The starting design is a 77-residue minibinder against an AsnC family transcriptional regulator from Acetobacteraceae.

Target: MKKNNRFDLDSYDLKILRILQFDSDTTLQVIGEMVGLSPSACSRRIGALRASGAIRKNIAIIDRELTNGNVIAFVLIRAATHTTIDIEKFRKSLNGITEIAESHRLTGNYDFMLKINVSSVDHYDQIYKTIINRVDLDRVSSYFSAEIISDQTKIL

Starting design: SLEEEAKKVYEELKKKADKWNKQGLVKIGGLSYDPESGEFKAFVFQTDDNTDEEKTRELMYLIFELIFLIRKRLREQ

Modelled complex:
């Protein structure tokens, strides 16, 4: 048995996950036809995937027009010290800033990238000032998204 | 027209950004915009202890305005 992750998934489980990742409203009947299982077998497998945490949660993807007034900022951060980066301290420093949709530790000249959703320049400025008051920064480089071309989340 | 508005905003942004960047008051680069095609190159704000906060914010207002005009134009196509 290959032990490449904490989930013991077979090929049917992976096929089901790919279908649900694309459209979680896909009916058990359709899933079963696509993967070669009965609807009841699909139901049991999906239940197990949820129980194990392989499926963490379902979310709705909302039409971008509801956020038409928002701007996404990609904020690259270089910390003031470059010898050792304490990721846990960084994460705790940003706790409670709900506008931060993603936070990544980077390879290269910048240490972190934040994806921040803001409703105005004043809103961005408030978040920026919150971050610099909590994190000792050397440099910040900000890019503002002019157009969202694609925003699919696809793991499998 | 939306094209004329975007061009006017970009010209103001470019003029102020070039002037203040040359004076060392702001750090922004990668600016270009073609109002006919709507082609847009990256905007980069870099901030440090020496950048002017009020001028940087003024450029951000112009960038956000330009972004919204571009989005409106794309939606009307």
């Amino acid at each position: 048995m290959k032990k490449n992750n904490r989930f013991d998934l077979d090929s049917y489980d992976l096929k089901i996950l790919r279908i649900l990742q694309f459209d979680s409203d896909t009916t058990l009947q359709v899933i079963g036809e696509m993967v070669g299982l009965s609807p009841s077998a699909c139901s049991r497998r999906i239940g197990a995937l949820r129980a194990s945490g392989a499926i963490r949660k379902n979310i709705a993807i909302i039409d971008r027009e509801l956020t038409n007034g928002n701007v996404i900022a990609f904020v690259l951060i270089r910390a003031a010290t470059h010898t050792t980066i304490d990721i846990e301290k960084f994460r705790k420093s940003l706790n409670g800033i709900t506008e931060i949709a993603e936070s990544h530790r980077l390879t290269g000249n910048y240490d972190f990238m934040l994806k921040i959703n803001v409703s105005s320049v004043d809103h961005y400025d408030q978040i920026y000032k919150t971050i610099i008051n909590r994190v000792d920064l050397d440099r910040v480089s900000s890019y503002f998204s002019a157009e969202i071309i694609s925003d699919q989340t696809k793991i499998l | 027209s939306l094209e004329e508005e975007a061009k006017k905003v970009y010209e103001e942004l470019k003029k102020k950004a070039d002037k203040w960047n040359k004076q060392g008051l702001v750090k922004i680069g990668g600016l270009s915009y073609d109002p006919e095609s709507g082609e847009f190159k990256a905007f980069v704000f870099q901030t440090d202890d020496n950048t002017d906060e009020e001028k940087t914010r003024e450029l951000m207002y112009l960038i956000f305005e330009l972004i919204f005009l571009i989005r409106k134009r794309l939606r009307e196509q």

All structures and binding effects here are model predictions, and experiments might show otherwise.

The binder's third strand pairs with the target strand around Val140 and Ser142. Its second helix lays Met60, Phe64 and Ile67 across a hydrophobic patch that includes target Val121 and Phe144, with polar contacts at either end. This design is the first baseline, meaning the best design so far, on which swaps are made.

## Design 1: F43S and R71L

Binder Phe43 grazes target Ser142 and Tyr143, while the helix's Arg71 hydrogen-bonds to the target backbone at Asn68, Asn70, Ser145 and Ala146. With both swapped, predicted affinity is far lower. No reliable pose emerges. Leucine's side chain cannot form hydrogen bonds, though either swap could be responsible.

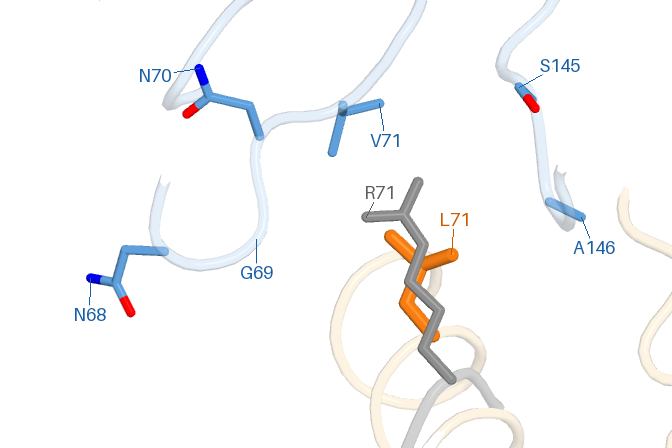
R71L near target Asn68, Asn70, Ser145 and Ala146, with the old side chain gray, the new one orange and target residues blue. Each close-up shows one of several predicted models, with close polar atoms joined by dashes; a bond that most other predictions lack is treated as absent in the text.

## Design 2: F45Y and R71W

Binder Phe45 pairs with the backbone of target Ser142 and rests against Phe144. Swapping it together with the backbone-binding Arg71 is expected to hurt. The binder's placement is uncertain, but tryptophan probably cannot reproduce arginine's spread of hydrogen bonds, and the tyrosine may also contribute.

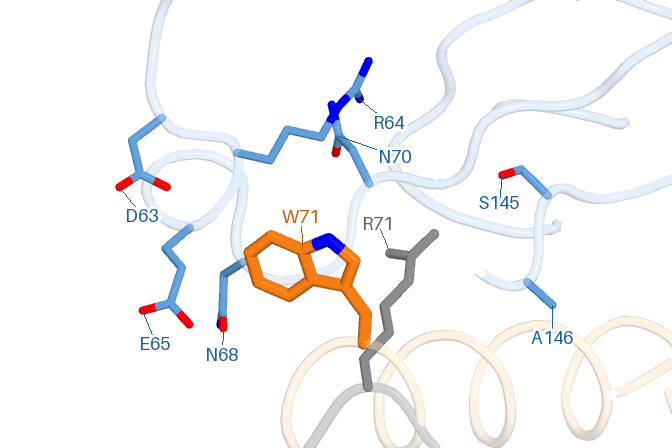
R71W near target Asn68, Asn70, Ser145 and Ala146.

## Design 3: R57P

On the binder helix, Arg57 touches target Val121 and forms a salt bridge with Asp125, close to the like-charged Lys129. Proline lowers predicted affinity sharply. There is no dependable pose, but proline removes the charge and probably distorts the helix.

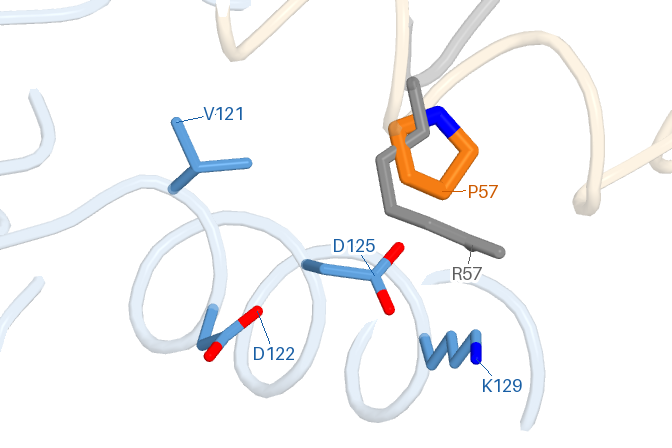
R57P near target Val121, Asp125 and Lys129.

## Design 4: F45Y and I67E

Binder Phe45 and Ile67 both contact target Phe144, and the isoleucine also meets Ala146. These swaps are expected to hurt badly. The complex cannot be modelled confidently. Burying glutamate's charge against nonpolar residues is a plausible cost, although it is not isolated from F45Y.

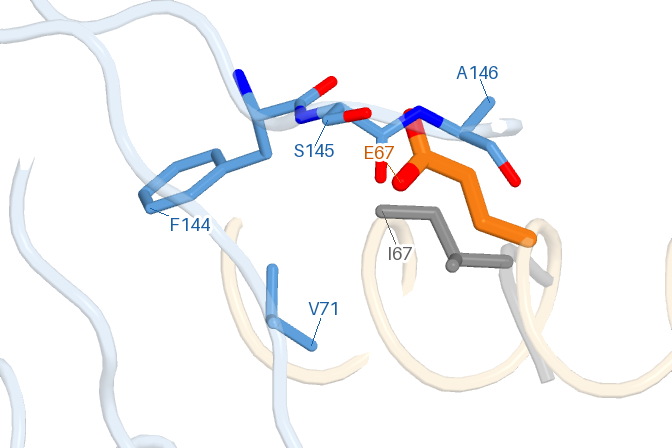
I67E, overlaid on the baseline pose, near target Phe144 and Ala146.

## Design 5: F45N

The binder strand's Phe45, which meets target Ser142 and Phe144, becomes a small polar asparagine. Predicted affinity is higher, and this design becomes the baseline.

Asn45 hydrogen-bonds to target Ser141, while binder Val44 takes over the Ser142 pairing and Phe144 contact. Binder Phe43 replaces Val44 against target Tyr143, and binder Thr47 loses its bonds to Tyr128 and Val140. The strand appears to slip by one residue, giving position 45 more polar surroundings that suit asparagine.

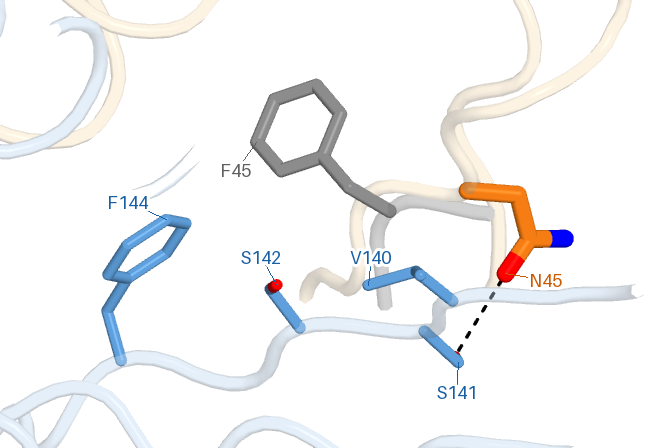
F45N near target Ser141, Ser142 and Phe144.

## Design 6: K27D and R57K

Lys27, on the binder's first strand, has no lasting target contact, while Arg57 lies by target Val121, Asp125 and Lys129. The pair of swaps is expected to help, and both are carried forward. Asp27 forms a salt bridge with target Arg139, and Lys57 bridges to Asp122 and Asp125. Better charge matching probably explains the gain, though neither swap is tested alone.

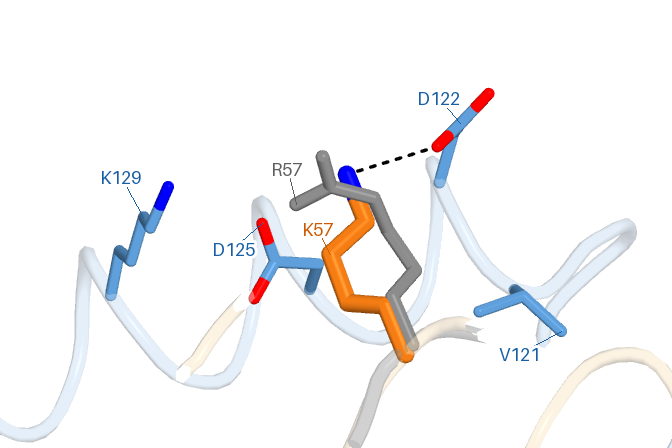
R57K near target Asp122, Asp125 and Lys129.

## Design 7: Q46V

In this baseline, binder Gln46 hydrogen-bonds to target Tyr124, leans on Tyr128 and pairs with the Val140 backbone. Valine gives lower predicted affinity. It retains the packing and pairing, which points to the lost Tyr124 bond as the cost.

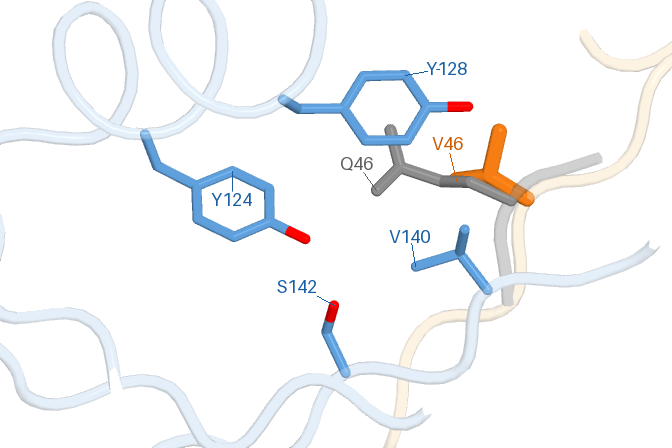
Q46V near target Tyr124, Tyr128 and Val140.

## Design 8: N45H and D48F

Binder Asn45 bonds to target Ser141, and Asp48, in the following loop, brushes target Leu137. Together, the swaps are expected to hurt. His45 keeps the Ser141 bond and adds one to target Arg139, while Phe48 meets target Ile132. These contacts do not explain the decline.

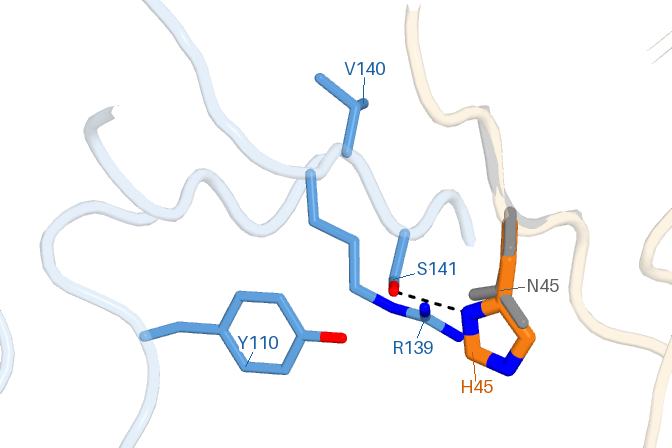
N45H near target Arg139 and Ser141.

## Design 9: Y61A and I67K

On the binder helix, Tyr61 touches target Val121 and bonds to Asp122, while Ile67 covers target Phe144 and Ala146. Predicted affinity falls steeply with these swaps. No trustworthy pose results. Removing the ring and placing a charge on the hydrophobic patch could both contribute.

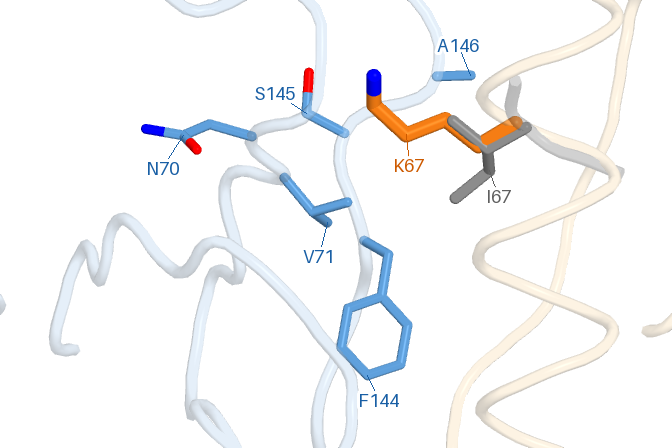
I67K near target Phe144 and Ala146.

## Design 10: D27T and Q46W

Binder Asp27 pairs with target Arg139, and Gln46 engages target Tyr124, Tyr128 and Val140. Replacing both leaves predicted affinity much lower. Thr27 makes no stable contact, and Trp46 lies against both tyrosines without the Tyr124 hydrogen bond. Added bulk apparently does not make up for the lost polar contacts.

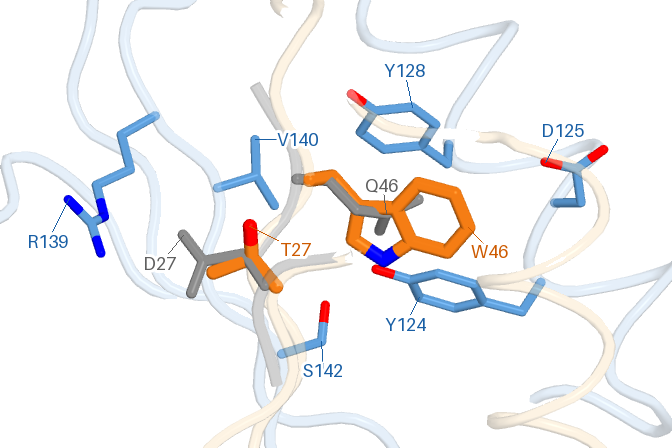
Q46W and D27T near target Tyr124, Tyr128 and Arg139.

## Design 11: F43M and D48P

Binder Phe43 rests on target Tyr143, while the loop's Asp48 only skims target Leu137. This combination is expected to help and becomes the baseline. Met43 reaches target Ser141 as well as Tyr143, and Pro48 settles against target Ile132 and Leu137. Flexible methionine may fit the strand better, and proline may steady the loop against nonpolar neighbours, but their contributions are not separated.

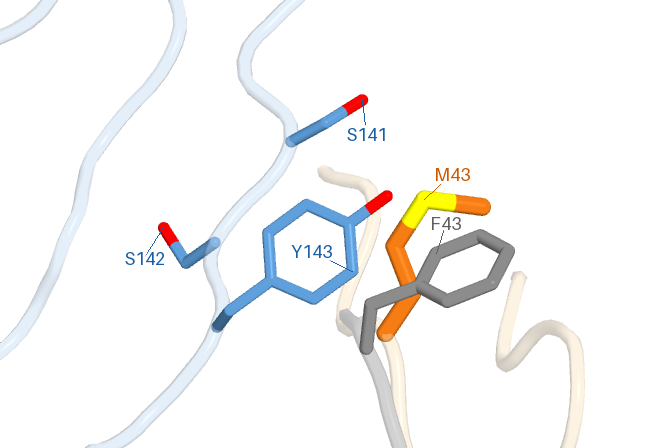
F43M near target Ser141 and Tyr143.

## Design 12: Q46Y and R71Q

Binder Gln46 bonds to target Tyr124, and Arg71 to the target backbone at Asn70, Ser145 and Ala146. Predicted affinity is lower after the swaps. Tyr46 keeps the Tyr128 and Val140 contacts but lacks the Tyr124 bond, and Gln71 scarcely reaches the target. Binder Pro48 also loses its packing. The missing hydrogen bonds at either site may be responsible.

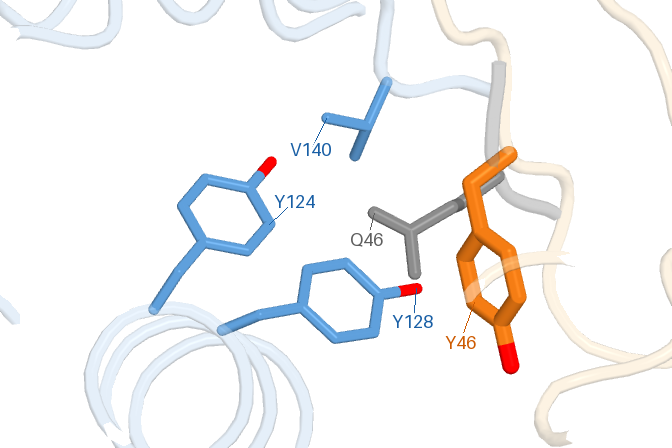
Q46Y near target Tyr124, Tyr128 and Val140.

## Design 13: D27S

Serine replaces binder Asp27, the salt-bridge partner of target Arg139. Predicted affinity is about the same, so the baseline stays. Ser27 has no persistent contact, while binder Thr47 now touches Arg139. The salt bridge seems dispensable here.

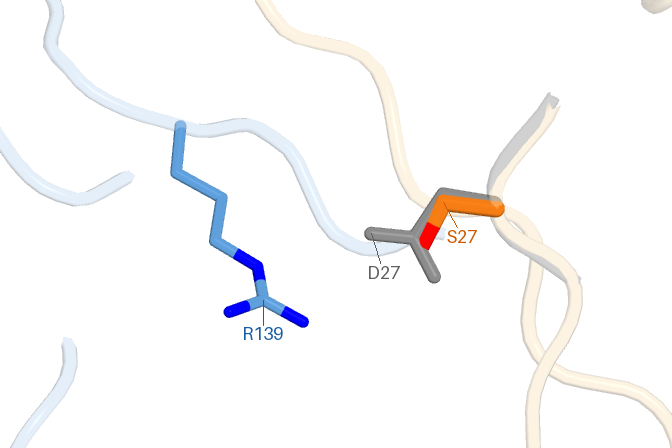
D27S near target Arg139.

## Design 14: M43A and M60L

Binder Met43 lies on target Ser141 and Tyr143, and Met60 sits among target Val121, Tyr124 and Phe144. The swaps are expected to make little difference and are not kept. Ala43 still touches Tyr143, and Leu60 retains methionine's partners, suggesting that both sites accept other nonpolar side chains.

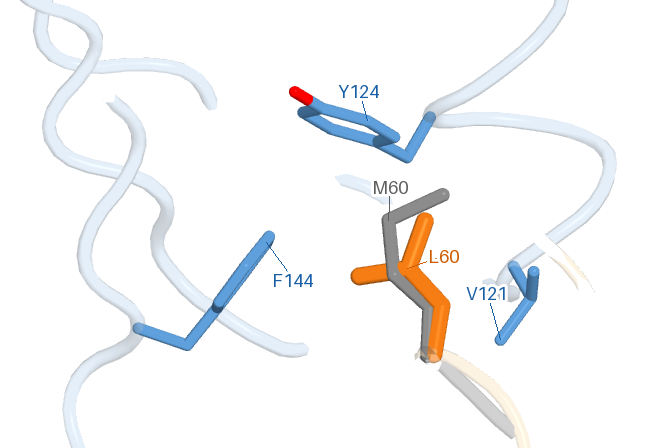
M60L near target Val121, Tyr124 and Phe144.

## Design 15: M60L and Y61R

The same swap on the hydrophobic patch now accompanies one at binder Tyr61, which contacts target Val121 and Asp122. Predicted affinity hardly moves, and the baseline stands. Leu60 again preserves the packing. Arg61 still touches Val121 and trades the Asp122 hydrogen bond for a salt bridge, apparently an even exchange.

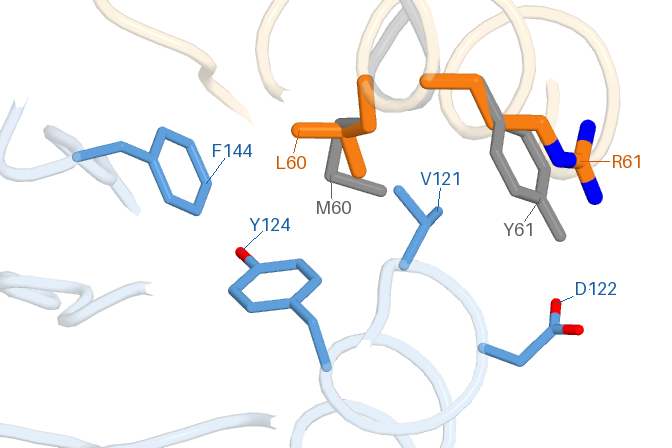
M60L and Y61R near target Val121, Asp122 and Phe144.

## Design 16: N45Y

Binder Asn45 lies against target Arg139 and bonds to Ser141. Tyrosine here is expected to hurt. It touches both residues but loses the hydrogen bond, and binder Met43 no longer contacts Ser141. A compact polar side chain probably fits better than a ring.

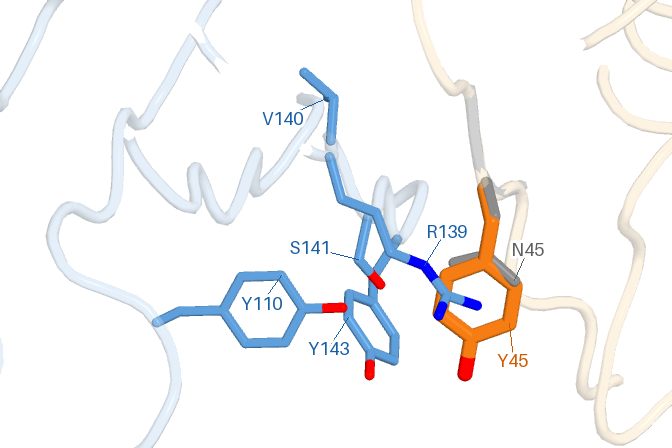
N45Y near target Arg139 and Ser141.

## Design 17: M43S and F68E

Binder Met43 contacts target Ser141 and Tyr143, while the helix's Phe68 covers target Gly69 and Val71. With predicted affinity essentially unchanged, neither swap is adopted. Ser43 still meets Tyr143, and Glu68 has no consistent partner, so the phenylalanine's packing appears to add little.

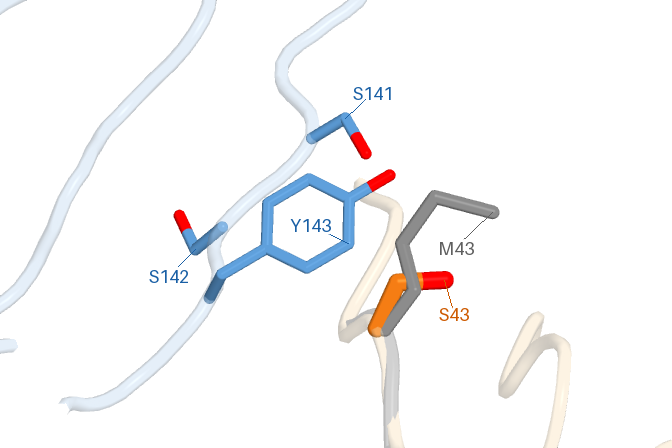
M43S near target Ser141 and Tyr143.

## Design 18: F64E and R71A

Binder Phe64 nestles among target Val71, Val118, Ser120, Val121 and Phe144, while binder Arg71 holds the target backbone. Swapping both makes predicted affinity far lower. Glu64 reaches only Val71 and Val121, Ala71 loses steady contact, and binder Gln46 drops its Tyr124 bond. A charge in the hydrophobic patch and the lost hydrogen bonds probably both matter.

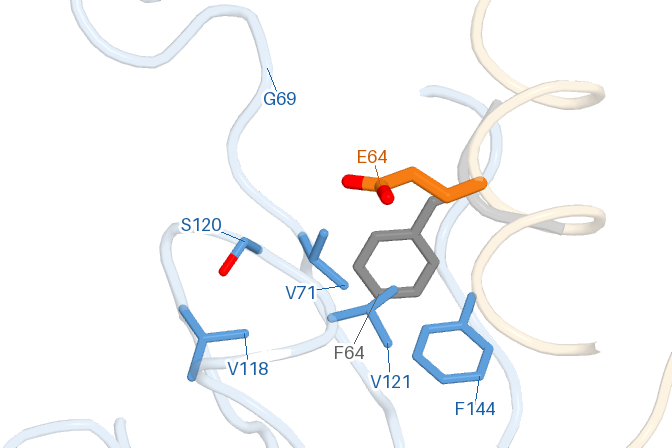
F64E near target Val71, Val118, Val121 and Phe144.

## The resulting design

Design 11 is the best overall. It carries K27D, F43M, F45N, D48P and R57K, has a confidently modelled interface, and shows far higher predicted affinity than the start.

Final design: SLEEEAKKVYEELKKKADKWNKQGLVDIGGLSYDPESGEFKAMVNQTPDNTDEEKTKELMYLIFELIFLIRKRLREQ

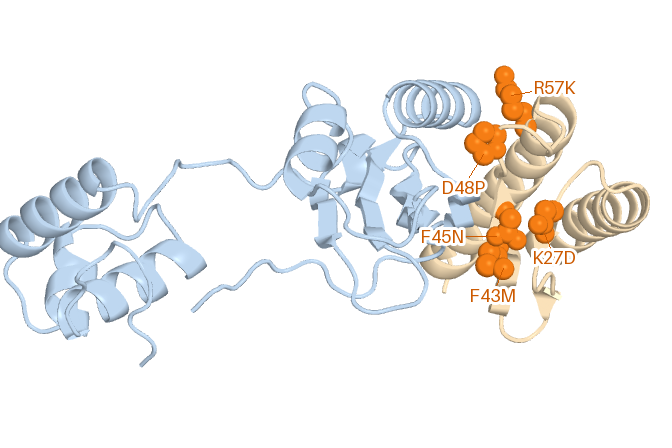
The final complex, with the target pale blue, the binder pale orange and side chains that differ from the start as orange spheres.

## What the target favors

The predictions favor a binder strand that pairs with target Ser142 and Val140 through Val44 and Gln46. Its preferred side chains include amides at 45 and 46, bonding to target Ser141 and Tyr124. Proline at 48 is favored together with Met43, although position 43 also tolerates small residues.

On the binder helix, they favor nonpolar residues at 60, 64 and 67 over the target's Val121 and Phe144 patch, lysine at 57 near target Asp122 and Asp125, and arginine at 71 to reach the target backbone. Much of this rests on paired swaps. Binder positions 27, 61 and 68 allow some variation. The changes to avoid are proline at 57, charges at 64 or 67, rings in place of Asn45 or Gln46, and loss of the side-chain hydrogen bonds at 46 or 71.